Scientist: A tryptophan sits in a loop of our target, phosphoribosyl-AMP cyclohydrolase, at a site that mixes hydrophobic side chains with charged and polar ones.

The target sequence is: MTITEKELAEARINWGKGLIDISSSYDQDGINKVNSLASGILDKLYGFEFGPILFKPTLSGGIQTFRTDKEGTLSYFIGQNSKYSSDTGFALKSWRESNSETSSVFVENDIAMWMGWVSLTNKDGDVVKVDKSWGYKRNKDGILKIVLHHSSLPYRTT

The starting design, an 84-residue minibinder, is: RKVVSPDLTQDELDNAAELMIGVVFAAGYDAPLADIVEQAQLWLRVNGFDVSEERAAEYIRVLRENRDLDFNELLAALKRKIRQ

Modelled complex:
Amino acid sequence: MTITEKELAEARINWGKGLIDISSSYDQDGINKVNSLASGILDKLYGFEFGPILFKPTLSGGIQTFRTDKEGTLSYFIGQNSKYSSDTGFALKSWRESNSETSSVFVENDIAMWMGWVSLTNKDGDVVKVDKSWGYKRNKDGILKIVLHHSSLPYRTT
Amino acid sequence: RKVVSPDLTQDELDNAAELMIGVVFAAGYDAPLADIVEQAQLWLRVNGFDVSEERAAEYIRVLRENRDLDFNELLAALKRKIRQ
């Protein structure tokens, strides 16, 4: 079934909600409860069931720039994994709002690629904005799963 | 928020220094210094750290001057600068 713009918008909203839920859980209850919550949220958002995903988040570098499995993805979001010693837990930074702005979309049947901007606001009102590309695949239950996640700091031209 | 300074714990120092290296890698070594500094200040702030424009520029210059070093050597050089 062909992926719709409504489904893509819902997938972006669900990603933002997932990030905010992890942040809020961490702020309220600390690291002890966040691992199980984050693990479950990532399973809902990302297509680990298909095999390797393509994951390059904003703050990864060196030989660990690109990640393909749940362990590396989870480590980026919540840290606490000595294999990825540079990960501090991007989801643990008190995020409260997530917004996206579409630049372009490509859809072919059960695959879609979206690119645009994502803005994140923390509890103190600080706003960061990143260039984002997401690739999605519809699973056997009709759910869109992220199979490509690429994020970068915007290049400045001024 | 904690000022990026010699008073940081080991974990805080690692986190702040690694974050600044990540910003430089993402922006590119040859991006305008003011733009790198602005992004470093922003990303440090969202991670619980403060740094002045002047100090951030000093730290970014250390990274630029040492761009041929590997990651661990860059981290060590930057941490030494922060500790002074």
């Amino acid at each position: 079934m062909t992926i719709t713009e409504k489904e893509l918008a819902e997938a972006r909203i669900n990603w933002g909600k997932g990030l905010i839920d992890i942040s809020s859980s961490y702020d309220q209850d600390g690291i002890n409860k966040v691992n199980s919550l984050a693990s479950g949220i990532l399973d809902k958002l990302y297509g680990f069931e298909f095999g390797p995903i393509l994951f390059k988040p904003t703050l990864s570098g060196g030989i660990q720039t690109f990640r393909t499995d749940k362990e590396g993805t989870l480590s980026y979001f919540i840290g606490q994994n000595s294999k990825y010693s540079s990960d501090t837990g991007f989801a643990l930074k008190s995020w409260r709002e997530s917004n996206s702005e579409t630049s372009s979309v490509f859809v072919e049947n059960d695959i879609a690629m979206w690119m645009g901007w994502v803005s994140l606001t923390n509890k103190d009102g600080d706003v960061v904005k990143v260039d984002k590309s997401w690739g999605y695949k519809r699973n056997k239950d009709g759910i869109l799963k992220i199979v490509l996640h690429h994020s970068s700091l915007p290049y400045r031209t001024t | 928020r904690k000022v990026v300074s010699p008073d940081l714990t080991q974990d805080e120092l690692d986190n702040a220094a690694e974050l600044m290296i990540g910003v430089v890698f993402a922006a590119g070594y040859d991006a305008p210094l003011a733009d790198i500094v602005e992004q470093a200040q922003l990303w440090l702030r969202v991670n619980g750290f403060d740094v002045s424009e002047e100090r951030a520029a000093e730290y970014i210059r250390v990274l630029r001057e040492n761009r041929d070093l590997d990651f661990n050597e860059l981290l060590a050089a930057l941490k030494r600068k922060i500790r002074q």

How should I read the results?

Colleague: Every structure and binding outcome here is computed, not measured.

Scientist: What happens with Q39->L, in the binder's second helix?

Colleague: It is predicted to bind worse. Neither the start nor this variant has a reliable placement on the target, so contacts can't tell us why. Q39 stays.

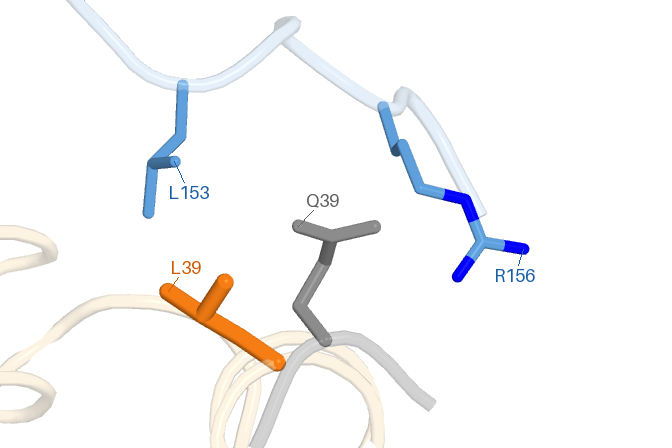
Q39->L near target L153 and R156, with the old side chain gray, the new one orange and target residues blue. Here and below, any dashes link polar atoms that lie close in one sampled model; the text follows the consensus of the predictions, so the two can differ.

Scientist: And D35->V, in the same helix?

Colleague: That is a predicted gain, and it becomes the best design so far. The binder now takes a defined position, with its V35 against target R156. Aspartate might seem the natural partner for arginine, but arginine also has a hydrocarbon stem, which valine may suit.

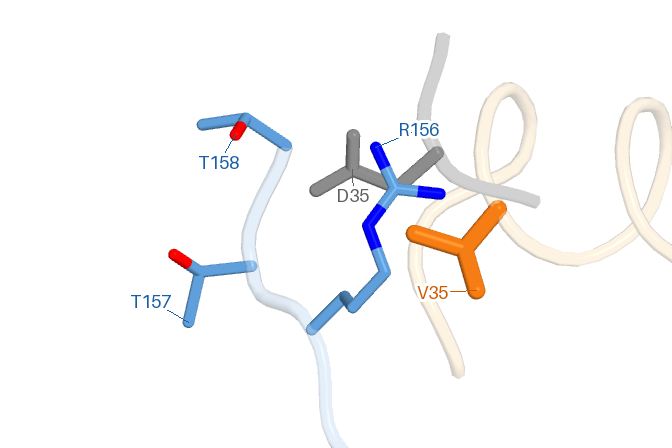
D35->V with target R156, T157 and T158.

Scientist: Keeping V35, what does A26->L do in the first helix?

Colleague: It brings a large predicted loss. Binder A26 nestles against target L59 and L153, and with leucine the binder has no convincing placement. Those neighbors are hydrophobic, so the likely trouble is size. Alanine is kept.

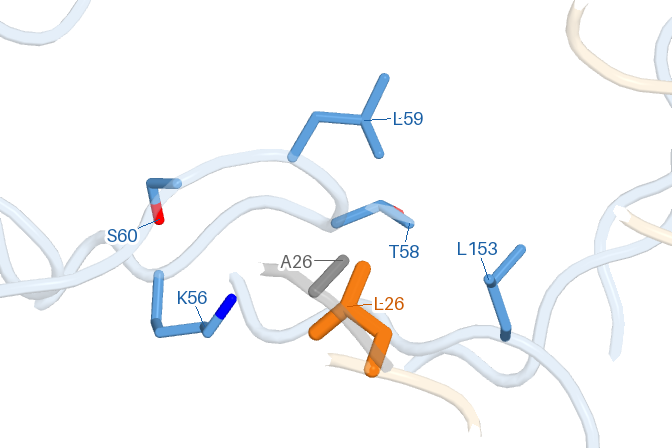
A26->L with target K56, T58, L59, S60 and L153.

Scientist: How about R1->N + F25->T + L42->F + F71->V?

Colleague: The combination is predicted to bind far worse and is dropped. Beforehand, binder R1 forms a salt bridge with target D126, while binder F25, L42 and F71 rest on target G61, V128 and the S85/S86 pair, respectively. Afterward there is no dependable binding arrangement, and the blame can't be assigned to one swap.

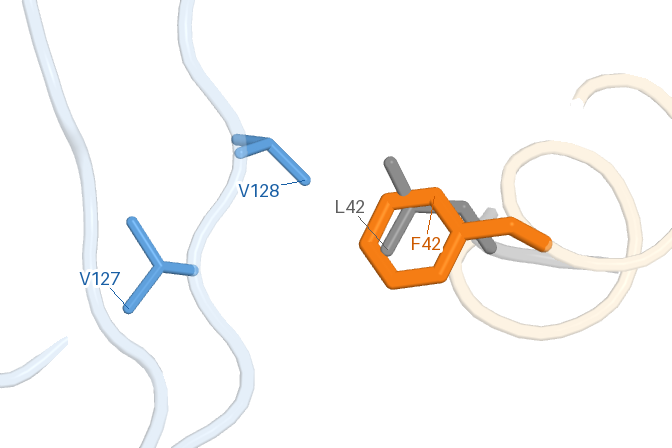
L42->F with target V127 and V128.

Scientist: What about A76->E, in the fourth helix?

Colleague: It is predicted to be harmless, with about no change. Neither side chain makes lasting contact with the target, which probably explains why the added charge matters little. The best design so far keeps A76.

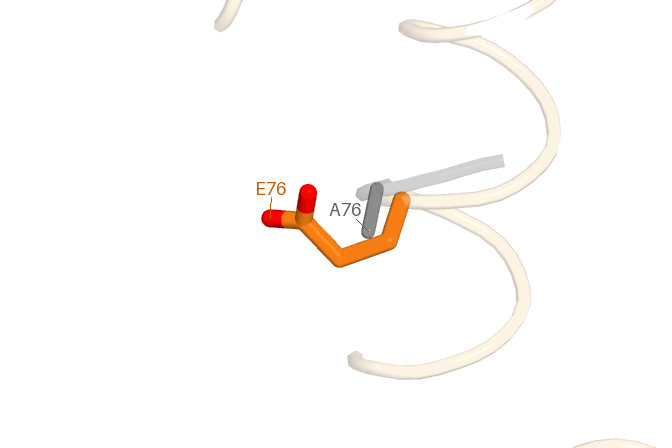
A76->E, with no target residue close enough to draw.

Scientist: The next step is E18->D + L19->H + R45->I + F71->L.

Colleague: A large predicted loss, so none of it carries forward. In the binder's first helix, E18 grazes target S85 and T88, and L19 leans on T88. Binder R45 pairs with target D126, and binder F71 covers target S85 and S86. Isoleucine can't keep that salt bridge, but the variant can't be placed reliably, so the cause stays open.

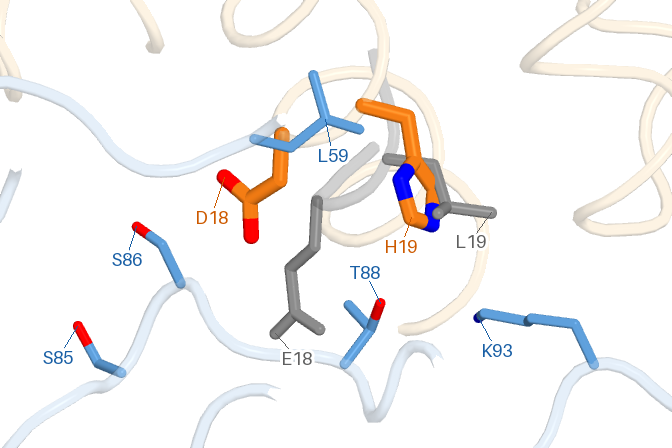
L19->H + E18->D with target L59, S85, S86, T88 and K93.

Scientist: And R1->K + L19->E + P32->Y + Q39->I?

Colleague: These are predicted to be very harmful together and are set aside. Before the swaps, binder R1, L19 and Q39 meet target D126, T88 and L153, respectively, and binder P32, in a loop, brushes target R156 and T157. Lysine preserves a charge, whereas glutamate puts one on a formerly nonpolar contact. That could hurt, though no trustworthy complex emerges to confirm it.

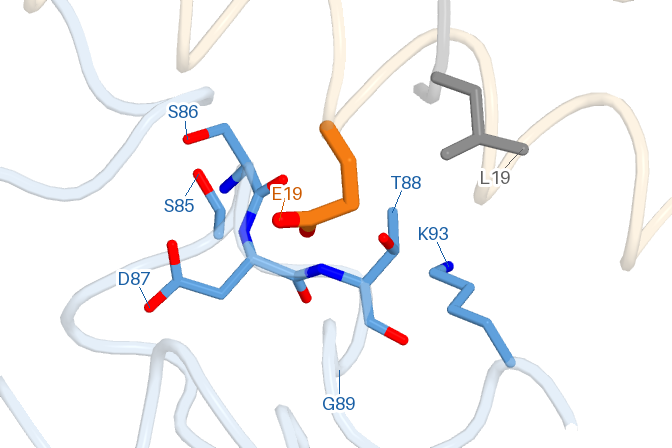
L19->E, laid onto the earlier design's pose, with target S85, S86, D87, T88, G89 and K93.

Scientist: What does R45->Q do by itself?

Colleague: It is predicted to bind worse. This second-helix position still reaches target D126, but the salt bridge becomes a hydrogen bond with some packing. Binder W43 also picks up target V130, apparently without making up the difference. I infer that D126 prefers a positive partner here. R45 stays.

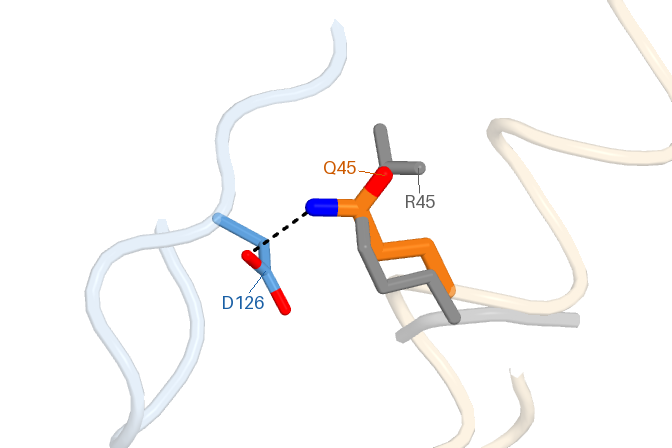
R45->Q with target D126.

Scientist: Then E18->L + A26->W + A27->I + V46->L?

Colleague: The predicted loss is large, and the best design so far stands. Binder A26 lies on target L59 and L153, binder A27 just reaches L153, and binder V46 meets target W95. The variant has no clear docking position. Crowding at 26 would fit the leucine result, although the other swaps may contribute.

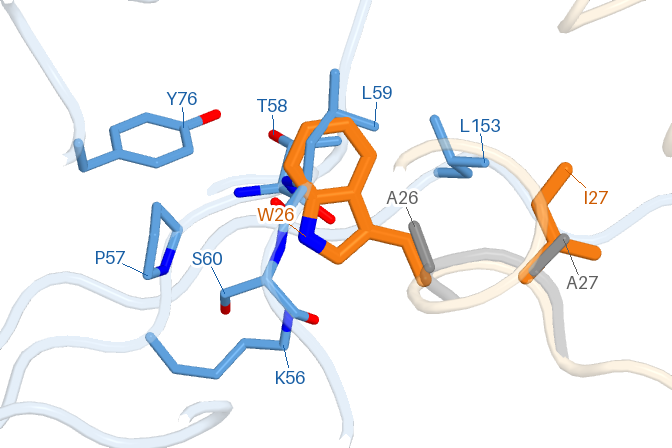
A26->W + A27->I, laid onto the earlier design's pose, with target residues including T58, L59, Y76 and L153.

Scientist: How does F25->Q fare, in the first helix?

Colleague: It gives a large predicted gain and joins V35 in the best design so far. Binder F25 presses on target G61, which glutamine only skims. Elsewhere, binder V35 gains target T158 and binder W43 gains target T58, while binder F71 leaves target S85. Perhaps a flexible polar chain suits this loop better than a bulky ring, since glycine offers only backbone.

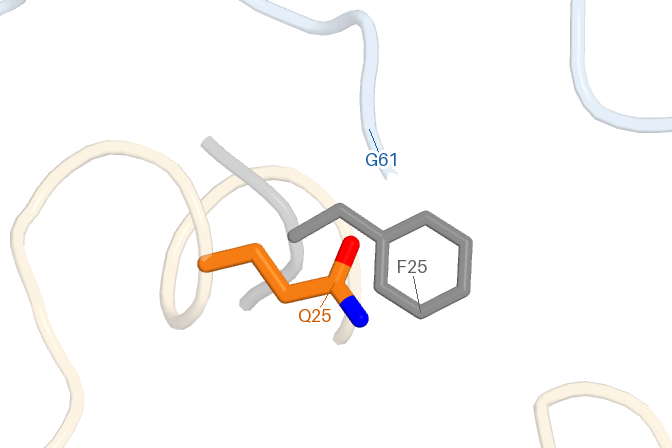
F25->Q with target G61.

Scientist: And N47->M, in the second helix?

Colleague: That is predicted to bind far better, and it is carried forward. Binder N47 hydrogen-bonds to target K93 and lies against it. Methionine gives up the bond but contacts target L59 and F90 as well as K93, plausibly burying more nonpolar surface.

The binder also shifts, which may contribute. Its P32 moves from target T157 to T158, its W43 from target T58 to V130, and its L42 reaches target V127. The salt bridge between binder E38 and target R156 is lost.

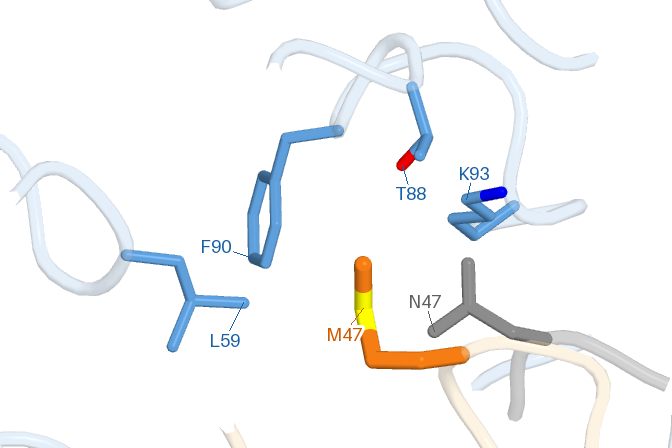
N47->M with target L59, T88, F90 and K93.

Scientist: What comes of E18->G?

Colleague: A predicted loss, so the swap isn't adopted at this step. Neither residue holds a steady contact with the target, though binder L42 slips off target V127. The contacts explain little. Glycine tends to loosen helices, which is one possible cost.

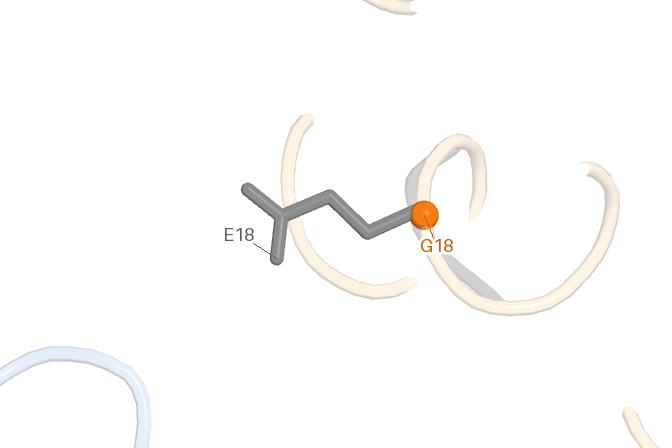
E18->G, with no target residue near enough to show.

Scientist: What about W43->H, in the second helix?

Colleague: It is predicted to be very harmful. Binder W43 spans target V128, V130 and L153, whereas histidine reaches only V128. The binder moves, gaining some contacts, including its E38 salt bridge to target R156, and losing others, such as its V46 against target D126. The smaller, more polar ring probably can't cover this hydrophobic patch. Tryptophan stays.

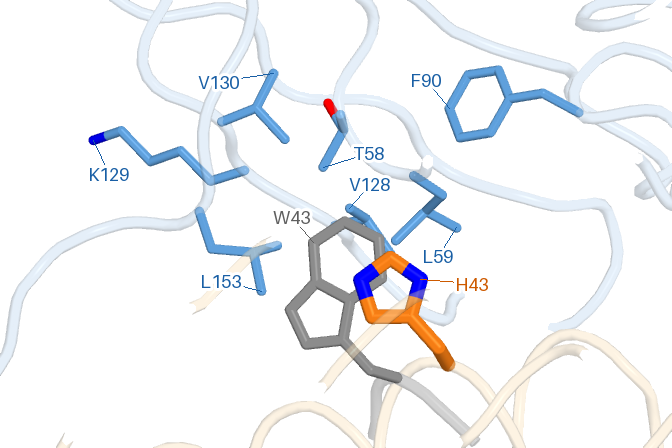
W43->H with target residues including L59, F90, V128, V130 and L153.

Scientist: And E18->G + Q39->H + M47->S + F71->Q?

Colleague: Together they are predicted to be helpful, and all four enter the best design so far. Binder G18 now lightly touches target S86 and T88. Binder H39 lies on target L153, where Q39 was on target R156. Binder S47 trades methionine's packing for a hydrogen bond to target K93, and binder Q71 hydrogen-bonds to target S86, whereas F71 had no stable partner.

As the binder shifts, its Q25 settles on target G61, its W43 reaches target L59 and its E38 pairs with target R156 again, while its P32 and L42 let go of target T158 and V127. No single swap earns the credit. E18->G alone is a predicted loss, so the others may offset it or change its surroundings.

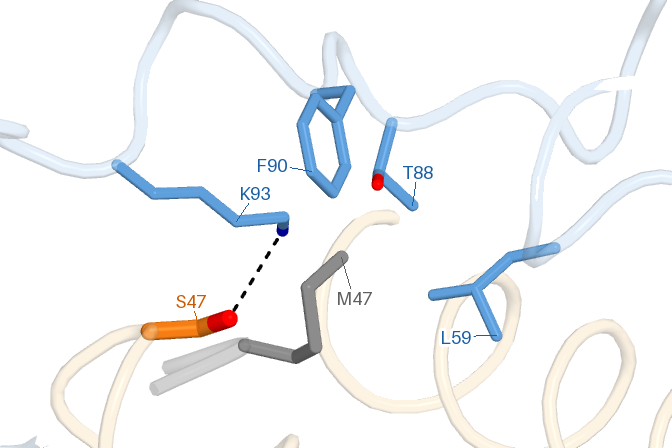
M47->S with target L59, T88, F90 and K93.

Scientist: What happens with L19->Q + G22->M + V46->Y + S47->A?

Colleague: That variant is predicted to bind far worse and is not kept. It does add contacts: binder Q19 hydrogen-bonds to target T88 and K93, and binder M22 meets target L59, S86 and D87, where L19 and G22 made only glancing contact. Binder Y46 extends to target K93 and bonds to the backbone of target V127.

But binder V46's backbone hydrogen bond to target N122 goes, as does binder S47's bond to K93. Binder L42, W43 and R45 also lose their packing on target V128, V130 and D126, respectively. The added bulk may unseat the second helix, though these swaps can't be separated.

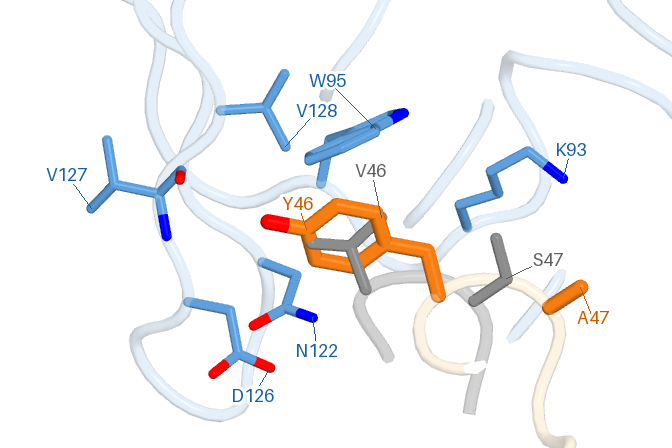
V46->Y + S47->A with target K93, W95, N122, D126, V127 and V128.

Scientist: Which design is best overall?

Colleague: The one carrying E18->G + F25->Q + D35->V + Q39->H + N47->S + F71->Q relative to the start. It is predicted to bind far better than the start, with a confidently modelled interface.

Its sequence is: RKVVSPDLTQDELDNAAGLMIGVVQAAGYDAPLAVIVEHAQLWLRVSGFDVSEERAAEYIRVLRENRDLDQNELLAALKRKIRQ

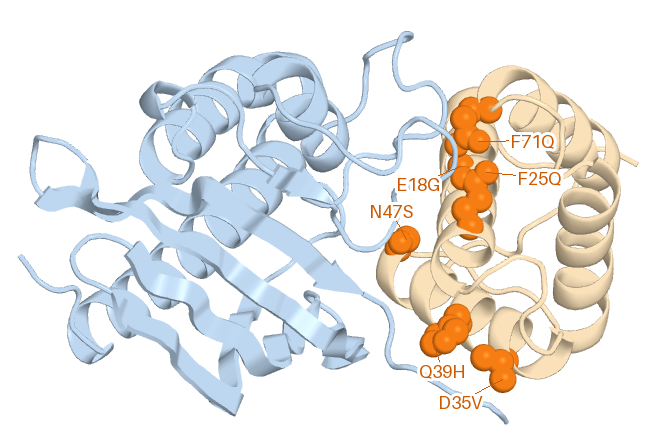
The whole final complex, with the target pale blue, the binder pale orange and side chains that differ from the start as orange spheres.

Scientist: So what does this target want from a binder?

Colleague: The predictions favor a second helix with a hydrophobic face. Binder W43 is central, covering target L59, F90, V128, V130 and L153. Around it, binder V35 meets target R156 and T158, and binder H39, L42 and V46 meet target L153, V128 and W95, respectively. Complementary charges border that face: binder R1 and R45 for target D126, and binder E38 for target R156.

In the first helix, they favor a small alanine at 26 and glutamine over phenylalanine at 25. Position 47 depends on context, accepting methionine for packing or, alongside other swaps, serine for a hydrogen bond to target K93. In the fourth helix, binder Q71 and N72 offer hydrogen bonds to target S86 and S85, with binder L75 resting on S85.

They disfavor bulk at binder position 26, histidine at 43, aspartate at 35 and loss of the positive charge at 45. Extra contacts appear to be a poor trade when they cost the second helix its packing.